Target, predicted aconitase subunit 2 from Desulfoluna: MNIKGHTIKDGCVEGEALVLTMPFSFLGDFDLTTGRINDLHDQAGASISGKILVFPSGRGSTTGALIGFYACLFKTGPLGMIVREAEPVIAITAVMNNIPMMDRLDIDPLAVIRTGDWVRLDASNRVVAVEKKMALREAG

Starting binder, a 66-residue minibinder: SYRETARRFVKYVRGLLDYFRKHGELDDSPEAQYLKKEFLKAMEEFVESPLTLEEFVNLIEEVDAQ

The predicted pose of the binder on its target:
């Protein structure tokens, strides 16, 4: 399944999707040193490290940009990011840390991507390719 | 001072936010390159400092609240 969208930061990466159903902030939702989602968030305890992170939006804060930078320095941050519509803080985090990122896909990524799917995020060509991990039927 | 480092961090993050809001992207224009460079300088100063992450976050939040 190939989905077109807008590129926030170019690059081409592929990996396992981790889908969050809540807005995400590197400051409040993430442990910088372990790469794991905090207890009060969707997917608590799951590692974002090396994942294609899929979430509805960022929760902007000036400090979030700082933590995003440190996540890249410690190699605990995501391989790439896909959101419905990027707010400026998460977009700047992606650009400054060279994390490939897309938003405003032609199909809602949270409707079609599930945790564990293999995703090729080709932000340079503005396409997301999704390979469904399981025969768990979305239609039945 | 480290408070001044925090002020510069906030200034240049706000500058990047304003730039992105106006242009819809963070491109390679001279203004964007300047903002990126100054942000990275502030980050480097903090990384090289004896401050913990929590201490710098507290300074940022104090300065950002002004």
């Amino acid at each position: 399944m190939n989905i077109k969208g807008h590129t926030i930061k170019d690059g081409c990466v592929e990996g396992e999707a981790l889908v969050l159903t809540m807005p995400f902030s590197f400051l409040g939702d993430f442990d910088l040193t372990t790469g794991r989602i905090n207890d009060l968030h969707d997917q608590a305890g799951a590692s974002i490290s090396g994942k294609i992170l899929v979430f509805p939006s960022g929760r902007g804060s000036t400090t979030g940009a700082l933590i995003g930078f440190y996540a890249c320095l410690f190699k605990t941050g995501p391989l790439g990011m896909i959101v419905r519509e990027a707010e400026p803080v998460i977009a700047i985090t992606a650009v400054m840390n060279n994390i490939p990122m897309m938003d405003r896909l032609d199909i809602d990524p949270l409707a079609v991507i599930r945790t564990g799917d293999w995703v090729r995020l080709d932000a340079s060509n503005r396409v997301v390719a999704v390979e469904k991990k399981m025969a768990l039927r979305e239609a039945g | 001072s480290y408070r001044e480092t925090a002020r510069r961090f906030v200034k240049y993050v706000r500058g990047l936010l304003d730039y992105f809001r106006k242009h819809g992207e963070l491109d390679d224009s001279p203004e964007a390159q300047y903002l990126k460079k100054e942000f990275l300088k502030a980050m480097e100063e903090f990384v090289e400092s004896p401050l913990t992450l929590e201490e710098f976050v507290n300074l940022i939040e104090e300065v950002d609240a002004q």

The binder's three helices face two largely hydrophobic helical stretches of the target, one including T62, L66 and Y70, the other P88, I92 and M96. All structures and binding changes here are computed, not measured. Each trial alters the parent sequence, meaning the best binder so far.

## Trial 1: F46Q

Binder F46, in helix 2, rests against target L66 and Y70. How would binding shift with F46Q?

Result: It would probably not shift, and the parent sequence stays. Q46 only grazes target Y70, suggesting that the ring is dispensable.

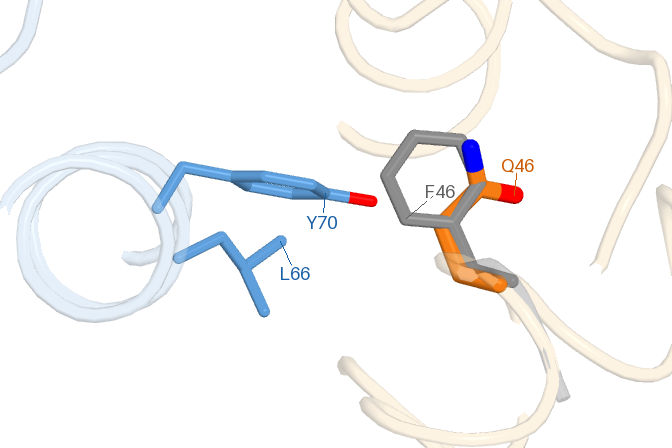
F46Q beside target L66 and Y70, with the old side chain gray, the new one orange and target residues blue. Here and below, any dashes link polar atoms that lie close in one sampled model; the discussion ignores those that don't recur across predictions.

## Trial 2: D64A

Binder D64, in helix 3, hydrogen-bonds to target T62. Is D64A likely to make the binder stickier?

Result: No, likely less sticky. The variant cannot be placed reliably, perhaps because alanine's side chain cannot accept that bond.

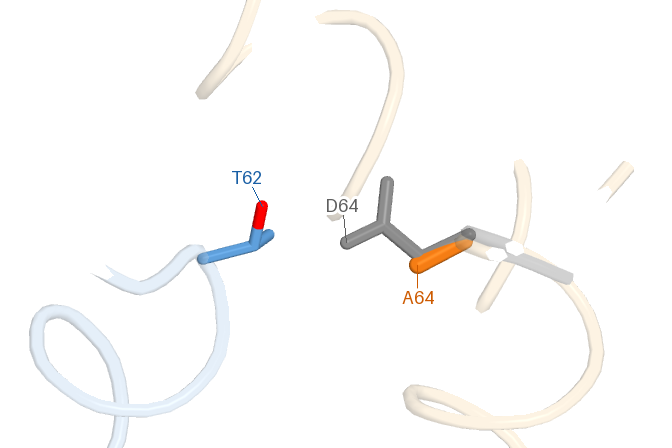
D64A laid onto the parent's pose, near target T62.

## Trial 3: K36A

Binder K36, in helix 2, lies against target M96. Does K36A reduce binding?

Result: Yes, predicted binding falls. No dependable pose emerges, but lysine's long hydrocarbon stem may supply packing that alanine cannot.

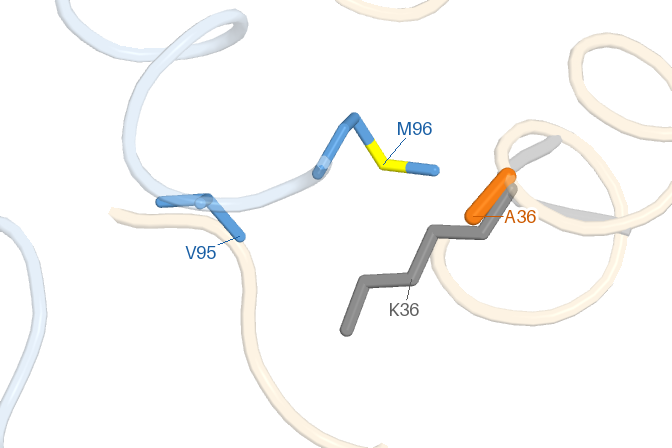
K36A laid onto the parent's pose, near target V95 and M96.

## Trial 4: I60L

Binder I60, in helix 3, brushes target T62, T63 and L66. What would I60L do to binding?

Result: It would likely weaken. The binder's placement becomes uncertain, and such light contacts do not explain the loss.

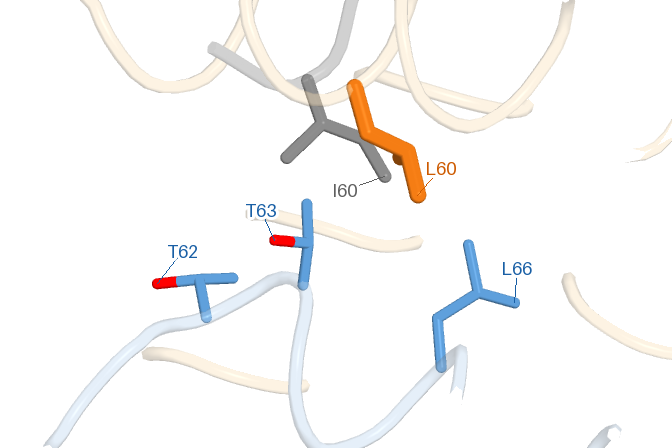
I60L with target T62, T63 and L66.

## Trial 5: V57H

Binder V57, in helix 3, contacts target T63. Is V57H likely to tighten the binder's grip?

Result: No, it likely loosens it. The pose is unresolved; a polar imidazole may suit this spot poorly.

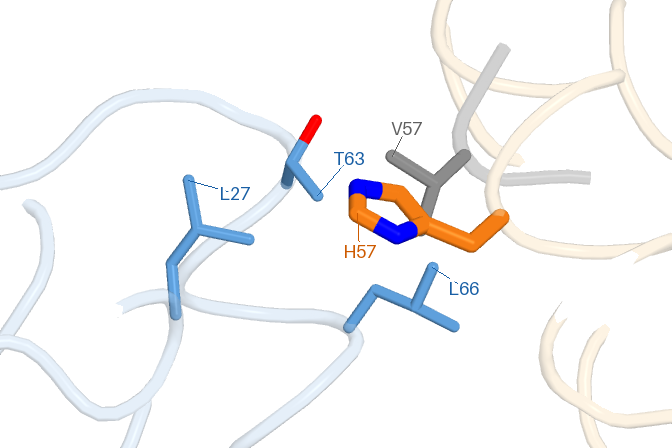
V57H with target L27, T63 and L66.

## Trial 6: L17S

Binder L17, in helix 1, presses against target P88, V89 and I92. Does L17S reduce binding?

Result: No, predicted binding rises greatly, and L17S joins the parent sequence. S17 touches only target P88, while binder F9, F20 and R21 gain contacts with target A65, A86 and P88, respectively. A smaller side chain may let the whole helix settle more snugly.

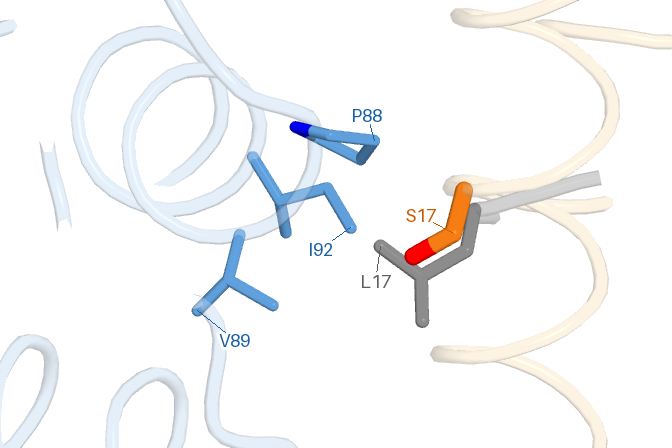
L17S with target P88, V89 and I92.

## Trial 7: F56I

Binder F56, in helix 3, leans on target L66. How would binding respond to F56I?

Result: It would likely weaken. The binder adopts a different pose, with I56 against target I92, so the ring may help position this version of the binder.

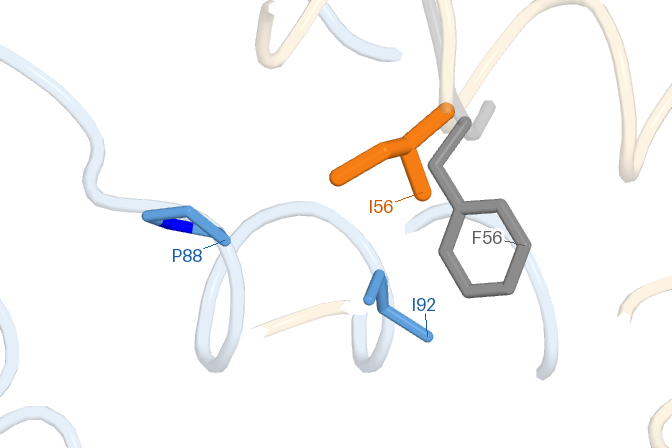
F56I with target P88 and I92, the old binder laid onto the new pose.

## Trial 8: V13E

Binder V13, in helix 1, meets target T62. Is V13E likely to make the binder stickier?

Result: No, likely unchanged, so V13 stays. E13 reaches target T62 and I92, and binder I60 gains target T62, but binder F9 loses target A65. These changes may cancel out.

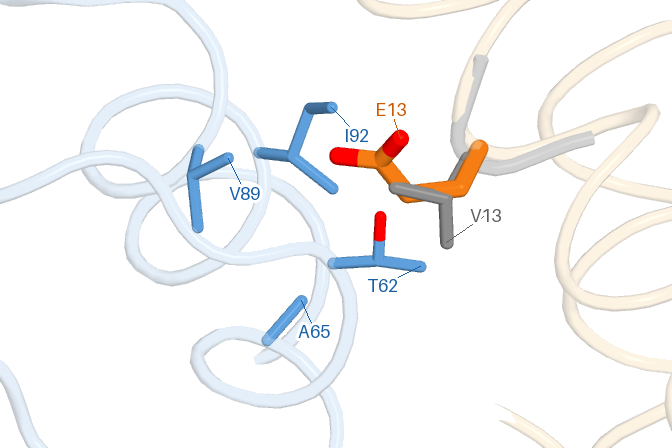
V13E with target T62, A65, V89 and I92.

## Trial 9: L53A+D64S

In helix 3, binder L53 nestles among target L66, I67 and Y70, while binder D64 hydrogen-bonds to target T62. Does L53A+D64S reduce binding?

Result: Yes, predicted binding drops sharply. A53 keeps only target Y70 and S64 has no stable contact, although binder V57 picks up target I67. Lost packing and the lost bond may both matter; their shares cannot be separated.

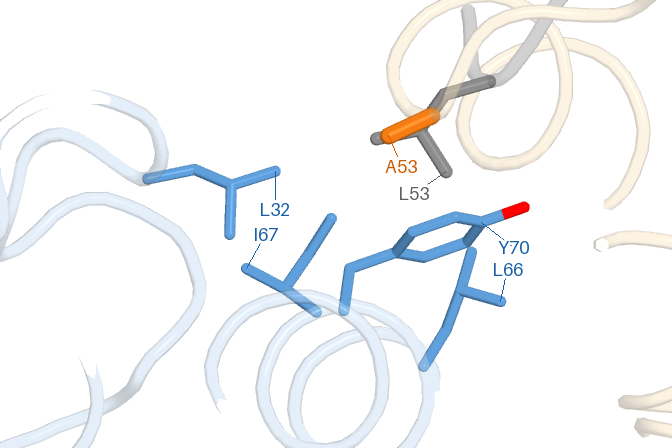
L53A with target L32, L66, I67 and Y70.

## Trial 10: L40V

Binder L40, in helix 2, sits against target M96. How would binding shift with L40V?

Result: It would probably hold steady, and L40 stays. The shorter valine hardly reaches target M96, suggesting that this contact contributes little.

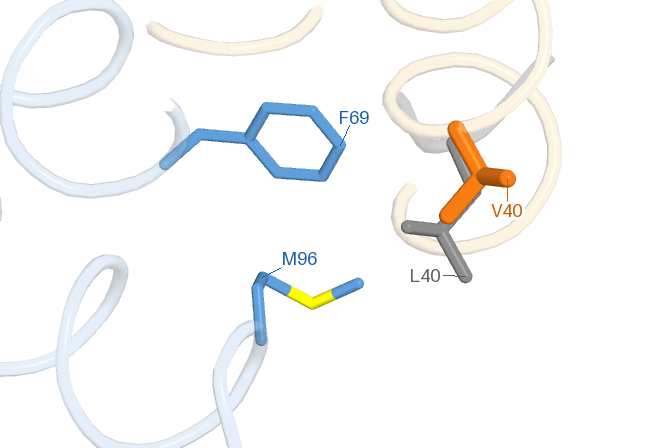
L40V with target F69 and M96.

## Trial 11: F9Y+V57Y

Binder F9, in helix 1, contacts target T62, A65 and L66, and binder V57 contacts target T63. Is F9Y+V57Y likely to make the binder stickier?

Result: Yes, likely stickier, and both substitutions enter the parent sequence. Y9 packs against target T62 and L66 and hydrogen-bonds to their backbone, while Y57 spans target L27 and T63. The bonds, made possible by tyrosine's hydroxyl, or the wider packing could explain the gain.

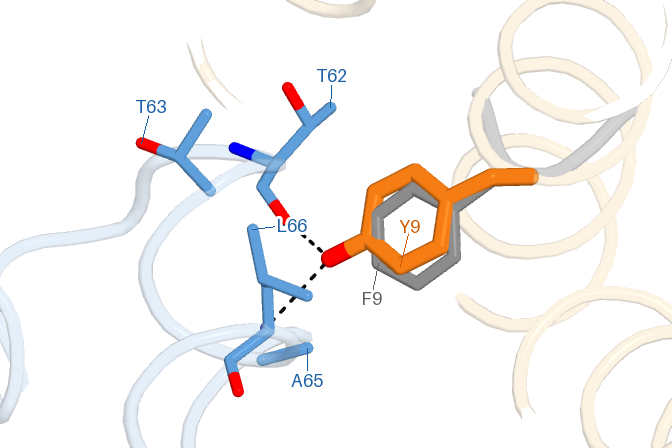
F9Y with target T62, T63, A65 and L66.

## Trial 12: F56I

Binder F56 still rests on target L66, now in a parent sequence carrying Y9 and Y57. Does F56I reduce binding here?

Result: No, it increases predicted binding and is carried forward. This time I56 stays on target L66. The tyrosines may hold the pose that shifts in trial 7, letting the smaller side chain fit.

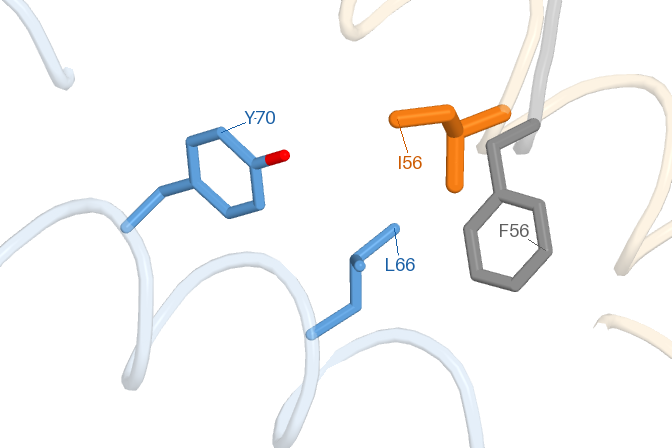
F56I with target L66 and Y70.

## Trial 13: L53R

Binder L53 touches target L66, I67 and Y70. What would L53R do to binding?

Result: It would likely weaken. R53 contacts target L32, Y70 and F74 instead. Binder V47 and Y57 gain contacts, but binder M43 loses target Y70 and binder I56 loses target L66. A long, charged side chain probably fits this hydrophobic patch poorly.

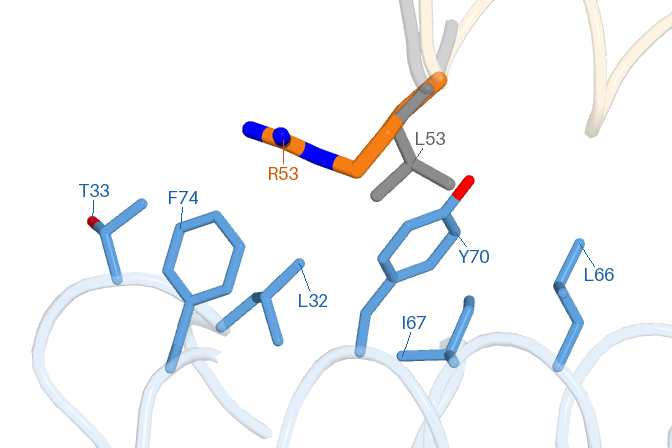
L53R with target L32, T33, L66, I67, Y70 and F74.

## Trial 14: F20M

Binder F20, in helix 1, covers target I8, A86, E87, P88 and A91. Is F20M likely to tighten the binder's grip?

Result: No, the grip is likely far weaker. M20 retains only target P88 and A91. A flexible chain apparently cannot replace the ring's broad face.

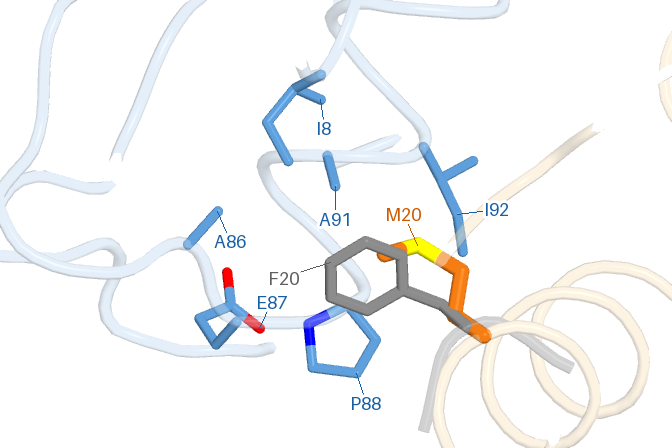
F20M with target I8, A86, E87, P88, A91 and I92.

## Trial 15: L26V

Binder L26, in a loop, lies against target I92 and V95. Does L26V reduce binding?

Result: Yes, binding is expected to fall. V26 keeps target V95 but seems too short to reach I92.

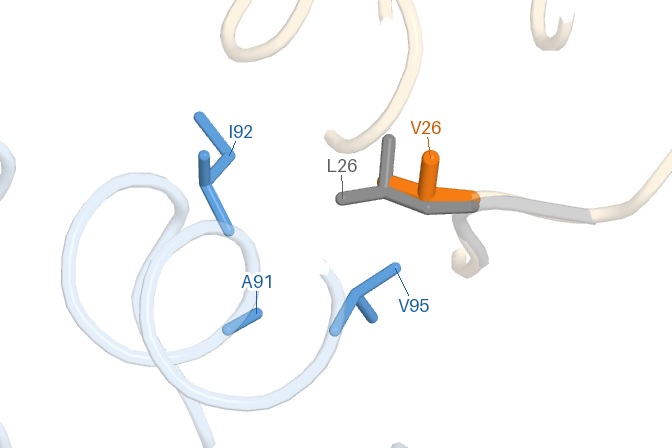
L26V with target A91, I92 and V95.

## Trial 16: Y57I

Binder Y57 contacts target L27 and T63. How would binding shift with Y57I?

Result: It would probably not shift, and Y57 stays. I57 touches target T63 and I67, while binder I60 loses target T63. This tolerance hints that F9Y matters more in trial 11, though it is not tested alone.

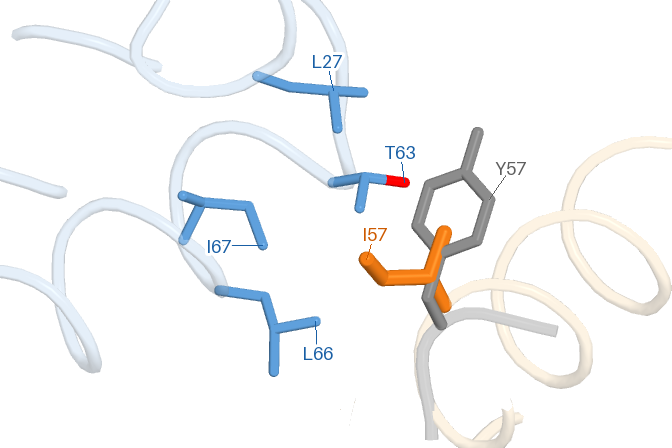
Y57I with target L27, T63, L66 and I67.

## Trial 17: D64E

Binder D64 now only skims target T62. Is D64E likely to make the binder stickier?

Result: No, likely unchanged, so D64 stays. The longer E64 hydrogen-bonds to target T62, which may add little once binder Y9 also bonds there.

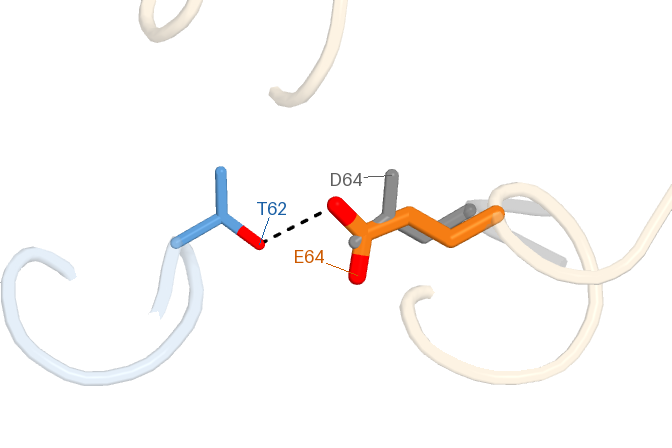
D64E with target T62.

## What the predictions favor

The best design carries F9Y+L17S+F56I+V57Y. Its interface is confidently modelled, and it is predicted to bind far better than the start.

Best binder: SYRETARRYVKYVRGLSDYFRKHGELDDSPEAQYLKKEFLKAMEEFVESPLTLEEIYNLIEEVDAQ

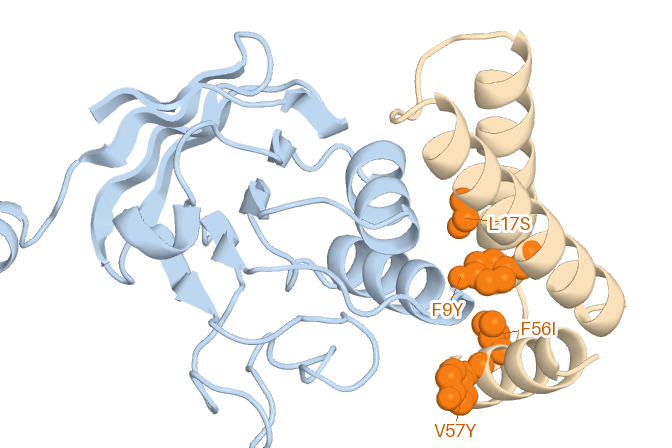
The final complex, target pale blue and binder pale orange, with side chains that differ from the start as orange spheres.

Along the target's P88 to M96 stretch, the predictions favor a broad aromatic ring at binder position 20, a small residue such as serine at 17, leucine's reach at 26 and a long side chain at 36.

Along the target's T62 to Y70 stretch, they favor leucine at binder position 53, isoleucine at 60, and a backbone-bonding tyrosine at 9 together with tyrosine or isoleucine at 57. Isoleucine at 56 helps with Y9 and Y57 present but hurts without them. Either acidic residue serves at 64, and binder positions 13, 40 and 46 tolerate the substitutions tried.

The predictions argue against removing the binder's ring at 20, shortening 26 or 36, or placing arginine at 53, histidine at 57, leucine at 60 or alanine at 64. Trimming 53 and 64 together is especially costly.